Interviewer: A lone arginine stands out among the many leucines, isoleucines and threonines of this largely helical site on Gp40.

The target sequence is MPLLSHYAVTTGLADTAHIIHHTGGTLRTATDIASRINTLNPDIDLDHQINQLLSIETDLYNIYKTINTILQEQA

The starting 91-residue minibinder is SEELLEEAKEKYKKAVKLTGSPKLEELAKRLDETDDPAEVAKEIIAESIKLLKKYGAKAQAKIILAGIDPNSPNYPKAKAQIEKLRKIINQ

A model of the two together, with the target as the first chain:
């Protein structure tokens, strides 16, 4: 029978926040490349892809903040 | 300028090594070698979204909602954010 403890919940939330932060960082580097290519060659249309990534990055950041708020409240 | 693009490429290469994704590392090399950087950038974007779906599933497996007090004001926040993450992963 699995037992859930304060330590197990806190560790799981912290690991989730870390993964979200790292994944968000990788997406931001891809967005930055696409934005710089758009600047260098205005005939290239990467706007849809950039807007998709920015939306996802915003959602990931908000999830990251909420997890960290929960962690601070449970500490 | 081309200097800003080179900076972005270097940041991408560093971030991608941490992912352990062979496909994203291959695309980093192609970005340096290609005559069509926009097409490689589209592939990088598509693969980065696939990586999000993979990491999001792994992150979701580590979330332990059953361990949060359901009467805590944090429970609805955690539940809402986990459901939002699940939508990103599964859609």
């Amino acid at each position: 029978m699995p037992l859930l403890s304060h330590y197990a919940v806190t560790t799981g939330l912290a690991d989730t926040a870390h993964i979200i932060h790292h994944t968000g960082g990788t997406l931001r580097t891809a967005t930055d490349i696409a934005s710089r290519i758009n600047t260098l060659n205005p005939d290239i249309d990467l706007d849809h892809q950039i807007n998709q990534l920015l939306s996802i990055e915003t959602d990931l950041y908000n999830i990251y903040k909420t997890i960290n708020t929960i962690l601070q409240e449970q500490a | 300028s081309e200097e800003l693009l080179e900076e972005a490429k270097e940041k991408y290469k560093k971030a991608v090594k941490l992912t352990g994704s062979p496909k994203l590392e291959e695309l980093a090399k192609r970005l340096d070698e290609t005559d069509d950087p926009a097409e490689v950038a589209k592939e990088i974007i598509a693969e980065s979204i696939k990586l999000l779906k993979k990491y999001g599933a792994k992150a979701q497996a580590k979330i332990i909602l059953a361990g949060i007090d359901p009467n805590s004001p944090n429970y609805p926040k955690a539940k809402a954010q986990i459901e939002k993450l699940r939508k990103i992963i599964n859609q």

What are we judging designs by?

Designer: Every structure and outcome here is a computed prediction, not a measurement. Each design is compared with the baseline, the best one so far.

Interviewer: Binder Leu4 rests on that arginine, target Arg36, while binder Ala15 grazes target His22, Thr26 and Thr29. Do L4D and A15K improve recognition?

Designer: No, predicted recognition worsens, and no reliable pose emerges. Aspartate might seem a natural partner for arginine, but leucine may suit its hydrocarbon stem better. The longer lysine could also be responsible.

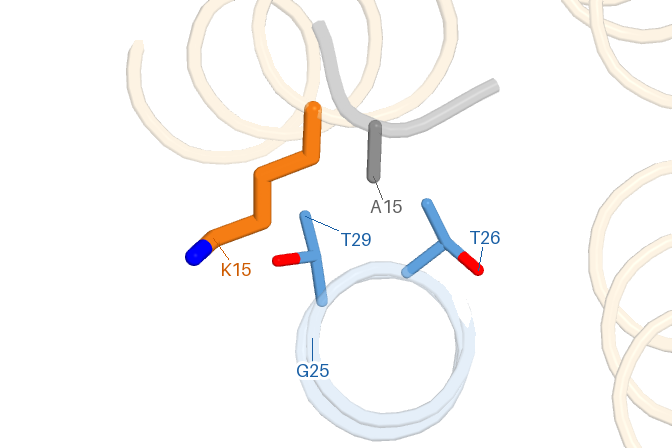
A15K near target Gly25, Thr26 and Thr29, with the old side chain gray, the new one orange and target residues blue. Dashes in these pictures mark polar contacts in a single prediction; the text counts only contacts that most of the models share.

Interviewer: Binder Ala8 sits against target Asp32 and Ile33, Asn74 touches target Ile70 and hydrogen-bonds to Glu73, and binder Gln81 meets target Ile63. What's the outcome of A8R, N74D and Q81R?

Designer: A predicted reduction, with the placement uncertain. Arginine may be too large for position 8, and the new aspartate could repel target Glu73.

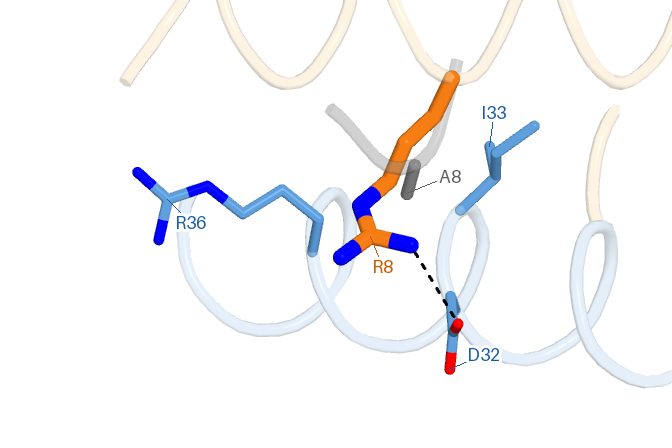
A8R beside target Asp32, Ile33 and Arg36.

Interviewer: Binder Ala66 brushes target Leu4, and binder Lys77 brushes target Thr66. How does a design with A66D and K77L compare?

Designer: It probably underperforms the baseline, and has no dependable pose. Such faint original contacts explain little, though a charge beside leucine could be costly.

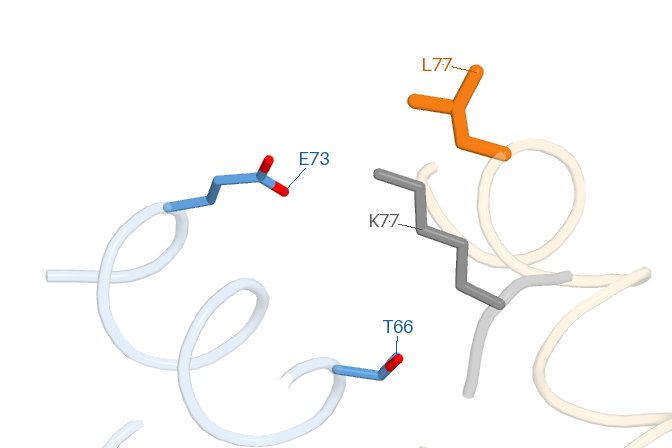
K77L laid onto the earlier design's pose, with target Thr66 and Glu73.

Interviewer: Binder Leu52 lies against target Thr23 and Leu60, while binder Leu65 has no consistent partner. Are L52N and L65E bad news for binding?

Designer: No, the prediction is good news, and both enter the baseline. Binder Asn52 hydrogen-bonds to target Thr23 and Thr26 and to the backbone of Thr23 and Gly24, while nestling against Leu27 and Leu60. Binder Glu65 still lacks a steady partner.

The pose also shifts: binder Tyr12 and Ala15 settle onto target Thr26, binder Thr19 reaches target Thr23, and binder Gln81 leaves target Ile63. An amide plausibly suits this threonine patch because it can both donate and accept hydrogen bonds, but neither substitution is tested alone.

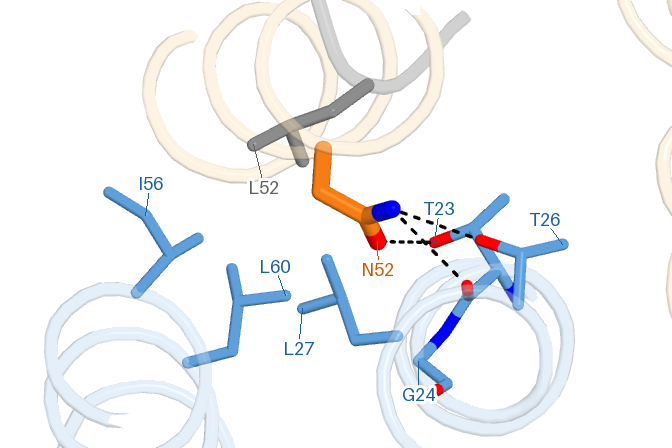
L52N among target Thr23, Gly24, Thr26, Leu27, Ile56 and Leu60.

Interviewer: Binder Tyr12 now covers target Thr26, Thr29 and Ile33, binder Ala15 meets target Thr26, and binder Tyr55 lies on target Ile19 and Thr23. Do Y12V, A15V and Y55F improve recognition?

Designer: No, predicted recognition worsens sharply, leaving no trustworthy pose. Valine probably cannot span what the tyrosine ring covers, although added bulk at 15 or the missing hydroxyl at 55 may contribute.

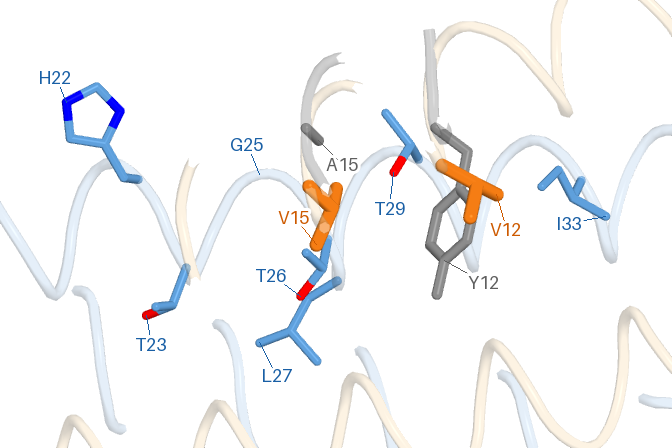
Y12V and A15V laid onto the earlier design's pose, near target Thr26, Thr29 and Ile33.

Interviewer: Binder Leu4 touches target Arg36, binder Leu5 fits among target Ile33, Arg36, Ile37 and Leu40, and binder Pro70 touches target Leu3. What comes of L4E, L5W and P70Y?

Designer: A large predicted reduction, without a settled arrangement. Tryptophan may overfill the hydrophobic patch that leucine fits, and losing proline could loosen the binder's loop. Again, an acid near the arginine brings no rescue.

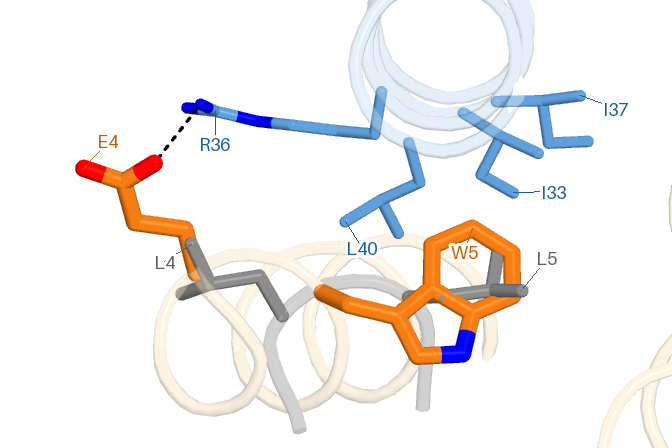
L5W and L4E with target Ile33, Arg36, Ile37 and Leu40.

Interviewer: Take L4H, A38P and A59F. Binder Leu4, Ala38 and Ala59 contact target Arg36, Ile44 and Ile20, respectively. How does this design compare?

Designer: It probably falls far below the baseline, and its position is unresolved. Proline could disturb the binder's third helix, while phenylalanine may need more room than position 59 offers.

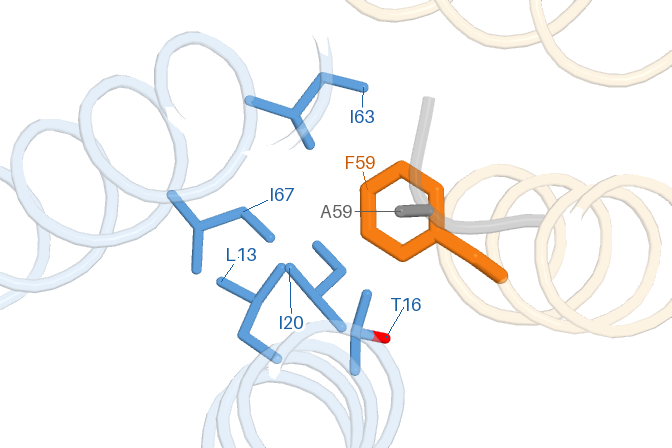
A59F among target Leu13, Thr16, Ile20, Ile63 and Ile67.

Interviewer: Binder Tyr12 spans target Thr26, Thr29 and Ile33. Binder Ala41 skims target Ile33 and Ile37, and binder Ile44 skims target Ala30. Are Y12W, A41V and I44G bad news?

Designer: Yes, very bad news in the prediction, with no convincing pose. Aromatic character alone may not suffice at 12, but glycine could equally weaken the third helix and the binder's core.

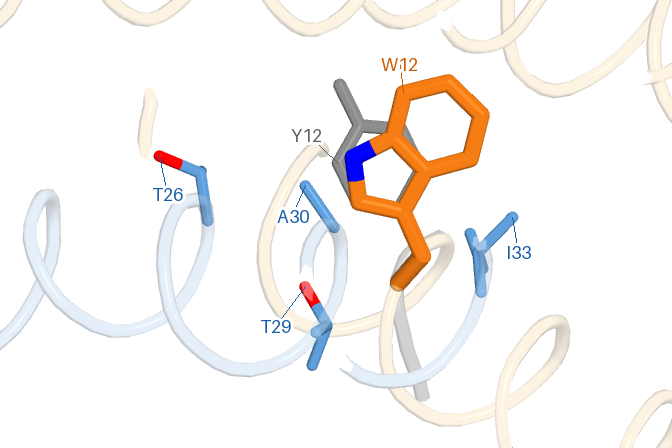
Y12W laid onto the earlier design's pose, with target Thr26, Thr29, Ala30 and Ile33.

Interviewer: Binder Ala59 touches target Ile20, and binder Ala66 now lies just within reach of target Val9 and Leu13. Do A59D and A66D improve recognition?

Designer: No, computed recognition is much worse, and the binder finds no clear placement. Both substitutions aim carboxylates at hydrocarbon, which probably cannot repay the cost of shedding their water.

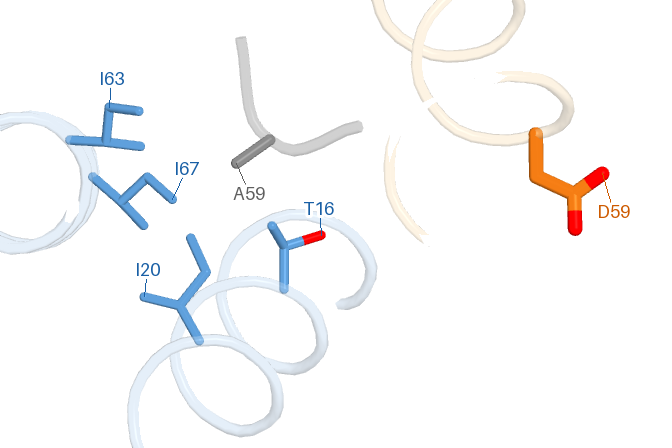
A59D laid onto the earlier design's pose, with target Thr16, Ile20, Ile63 and Ile67.

Interviewer: Binder Glu2 leans on target Leu40, binder Ala8 on target Asp32 and Ile33, and binder Tyr12 on target Thr26, Thr29 and Ile33. What's the outcome of E2R, A8T and Y12D?

Designer: A steep predicted reduction, with the pose in doubt. Aspartate at 12 trades a broad ring for a charge near target Ile33, a plausible cause, though branched threonine may also crowd position 8.

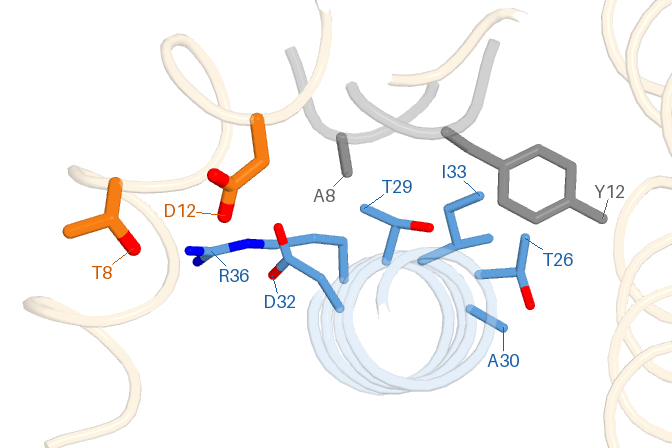
Y12D and A8T laid onto the earlier design's pose, near target Thr29, Asp32 and Ile33.

Interviewer: Consider E2R with S48K and I49V. Binder Glu2 contacts target Leu40, binder Ser48 grazes target Thr26, Leu27 and Ala30, and binder Ile49 meets target Gln52, Leu53 and Ile56. How does it compare?

Designer: It probably underperforms the baseline badly. Binder Lys48 hydrogen-bonds to target Thr26 and presses on Leu27, and binder Asn52 gains target Ile56. But binder Val49 keeps only Ile56, and Arg2 scarcely reaches target Leu40. Binder Tyr12 loses target Thr26, while binder Thr19 loses its contact, and Asn52 its backbone bond, with target Thr23. I infer that the new hydrogen bond cannot offset the lost packing.

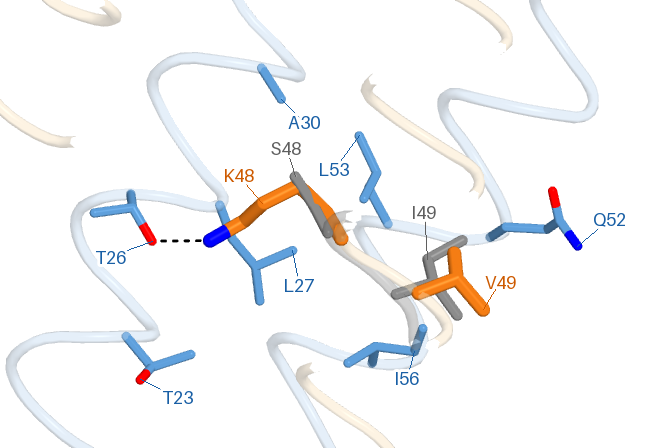
I49V and S48K near target Thr26, Leu27, Gln52, Leu53 and Ile56.

Interviewer: Binder Glu2 touches target Leu40, binder Leu5 the patch around target Ile37, and binder Tyr12 the stretch from target Thr26 to Ile33. Are E2T, L5N and Y12I bad news?

Designer: Yes, the predicted loss is large, and no credible pose remains. Asparagine probably suits the greasy patch poorly, and isoleucine lacks tyrosine's reach. Every replacement of Tyr12 so far accompanies a large drop, though always alongside other substitutions.

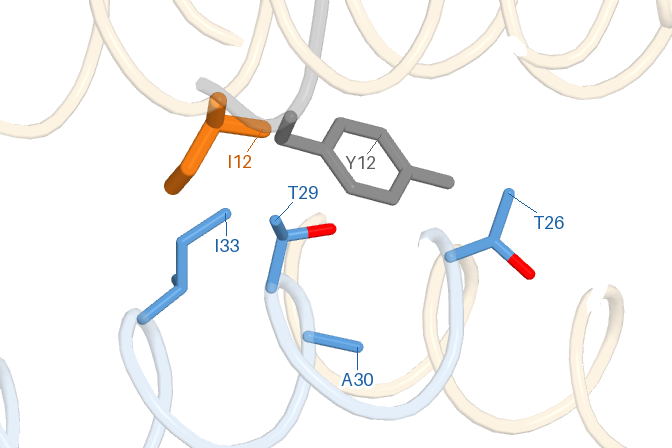
Y12I laid onto the earlier design's pose, with target Thr26, Thr29, Ala30 and Ile33.

Interviewer: Binder Leu5 contacts target Ile33, Arg36, Ile37 and Leu40, and binder Asn52 hydrogen-bonds around target Thr23, Gly24 and Thr26. Do L5M and N52W improve recognition?

Designer: No, predicted recognition drops heavily, with no firm placement. Methionine is a fairly conservative change, so I suspect the bulky tryptophan, which cannot reproduce the amide's bonding. The pair cannot be separated, however.

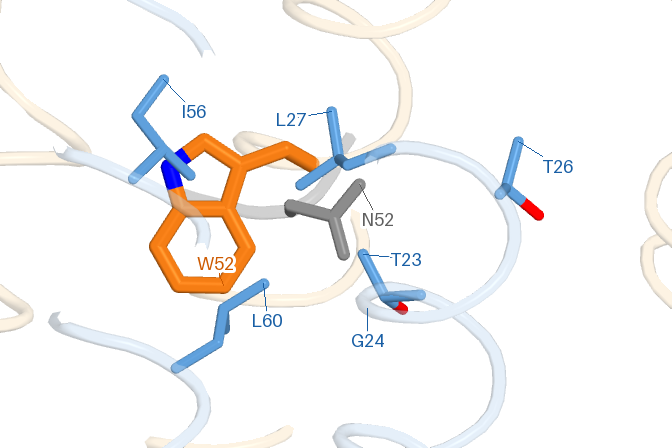
N52W among target Thr23, Gly24, Thr26, Leu27, Ile56 and Leu60.

Interviewer: Binder Leu4 rests on target Arg36, and binder Ile45 on target Gln49 and Leu53. What comes of L4A and I45N?

Designer: A predicted reduction. Both new residues keep those partners, yet binder Tyr12 loses target Thr26, and binder Asn52 loses its backbone bonds to target Thr23 and Gly24. Smaller or more polar side chains may hold the same neighbors less snugly.

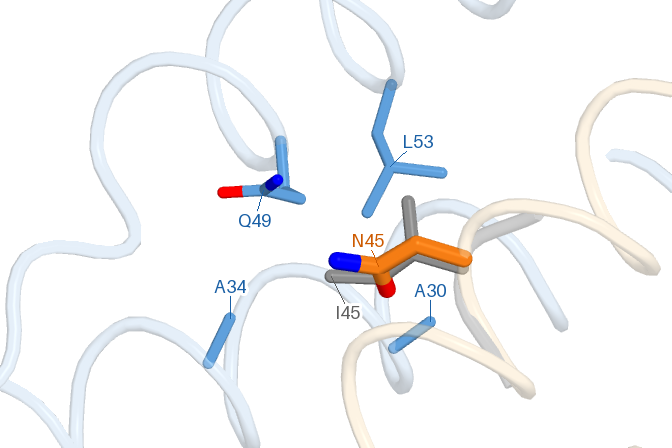
I45N with target Ala30, Ala34, Gln49 and Leu53.

Interviewer: Binder Glu2 meets target Leu40, binder Asn52 bonds to the threonine patch, and binder Ala66 brushes target Val9 and Leu13. How do E2Y, N52I and A66V compare?

Designer: The design probably trails the baseline by a wide margin, and its pose is unreliable. Isoleucine's side chain cannot hydrogen-bond, which fits a preference for asparagine over leucine and tryptophan too. The other substitutions may share responsibility.

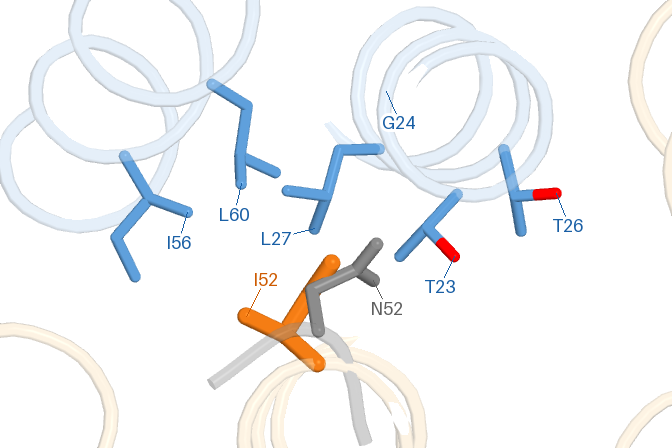
N52I among target Thr23, Gly24, Thr26, Leu27, Ile56 and Leu60.

Interviewer: Binder Ser48 only grazes target Thr26, Leu27 and Ala30. Binder Gly56 does likewise with target Leu60 and Ile63, and binder Lys62 with target Gly12, Leu13 and Thr16. Are S48T, G56A and K62L bad news?

Designer: No, they are predicted to be very good news, and all enter the baseline. Binder Thr48 now sits firmly on target Thr26 and Leu27, and binder Leu62 on target Gly12 and Leu13. Binder Ala56 still makes only slight contact, but may steady its helix. Binder Leu18 leaves target His22, and binder Asn52 loses its backbone bonds while keeping those to the threonines. Closer nonpolar packing probably outweighs the losses, though no single substitution can take credit.

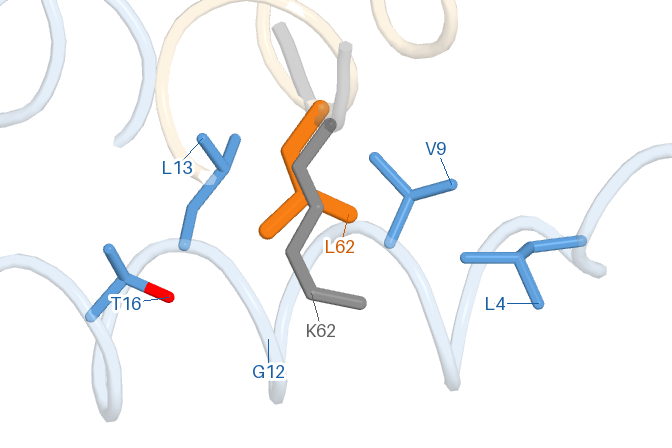
K62L with target Leu4, Val9, Gly12, Leu13 and Thr16.

Interviewer: Which design is best overall?

Designer: That one, carrying S48T, L52N, G56A, K62L and L65E. It is predicted to be far better than the start, with a confident interface in which binder Glu65 now hydrogen-bonds to the backbone of target Leu4.

Its sequence is SEELLEEAKEKYKKAVKLTGSPKLEELAKRLDETDDPAEVAKEIIAETIKLNKKYAAKAQALIIEAGIDPNSPNYPKAKAQIEKLRKIINQ

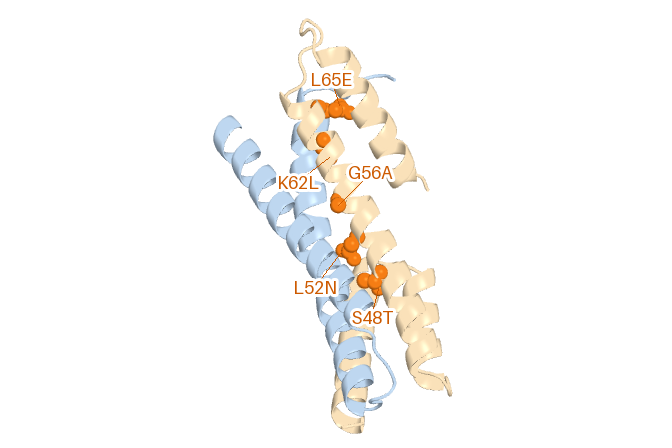
The final complex, with the target pale blue, the binder pale orange and side chains that differ from the start as orange spheres.

Interviewer: So what does this target want from a binder?

Designer: The predictions favor nonpolar packing around a small polar center, with the caution that substitutions always come in groups. On the binder's first helix, they favor leucines at 4 and 5 against target Arg36 and its hydrophobic neighbors, tyrosine at 12 across target Thr26 to Ile33, and alanines at 8 and 15.

On the third helix, they favor isoleucines at 45 and 49 against target Leu53, threonine at 48 and asparagine at 52 for the threonine patch, and leucine at 62 against target Gly12 and Leu13. Alanine suits binder positions 56, 59 and 66.

They disfavor charges facing hydrocarbon, bulk in place of the interface alanines, and proline or glycine within the third helix. Nor do they reward offering target Arg36 an acid in place of leucine.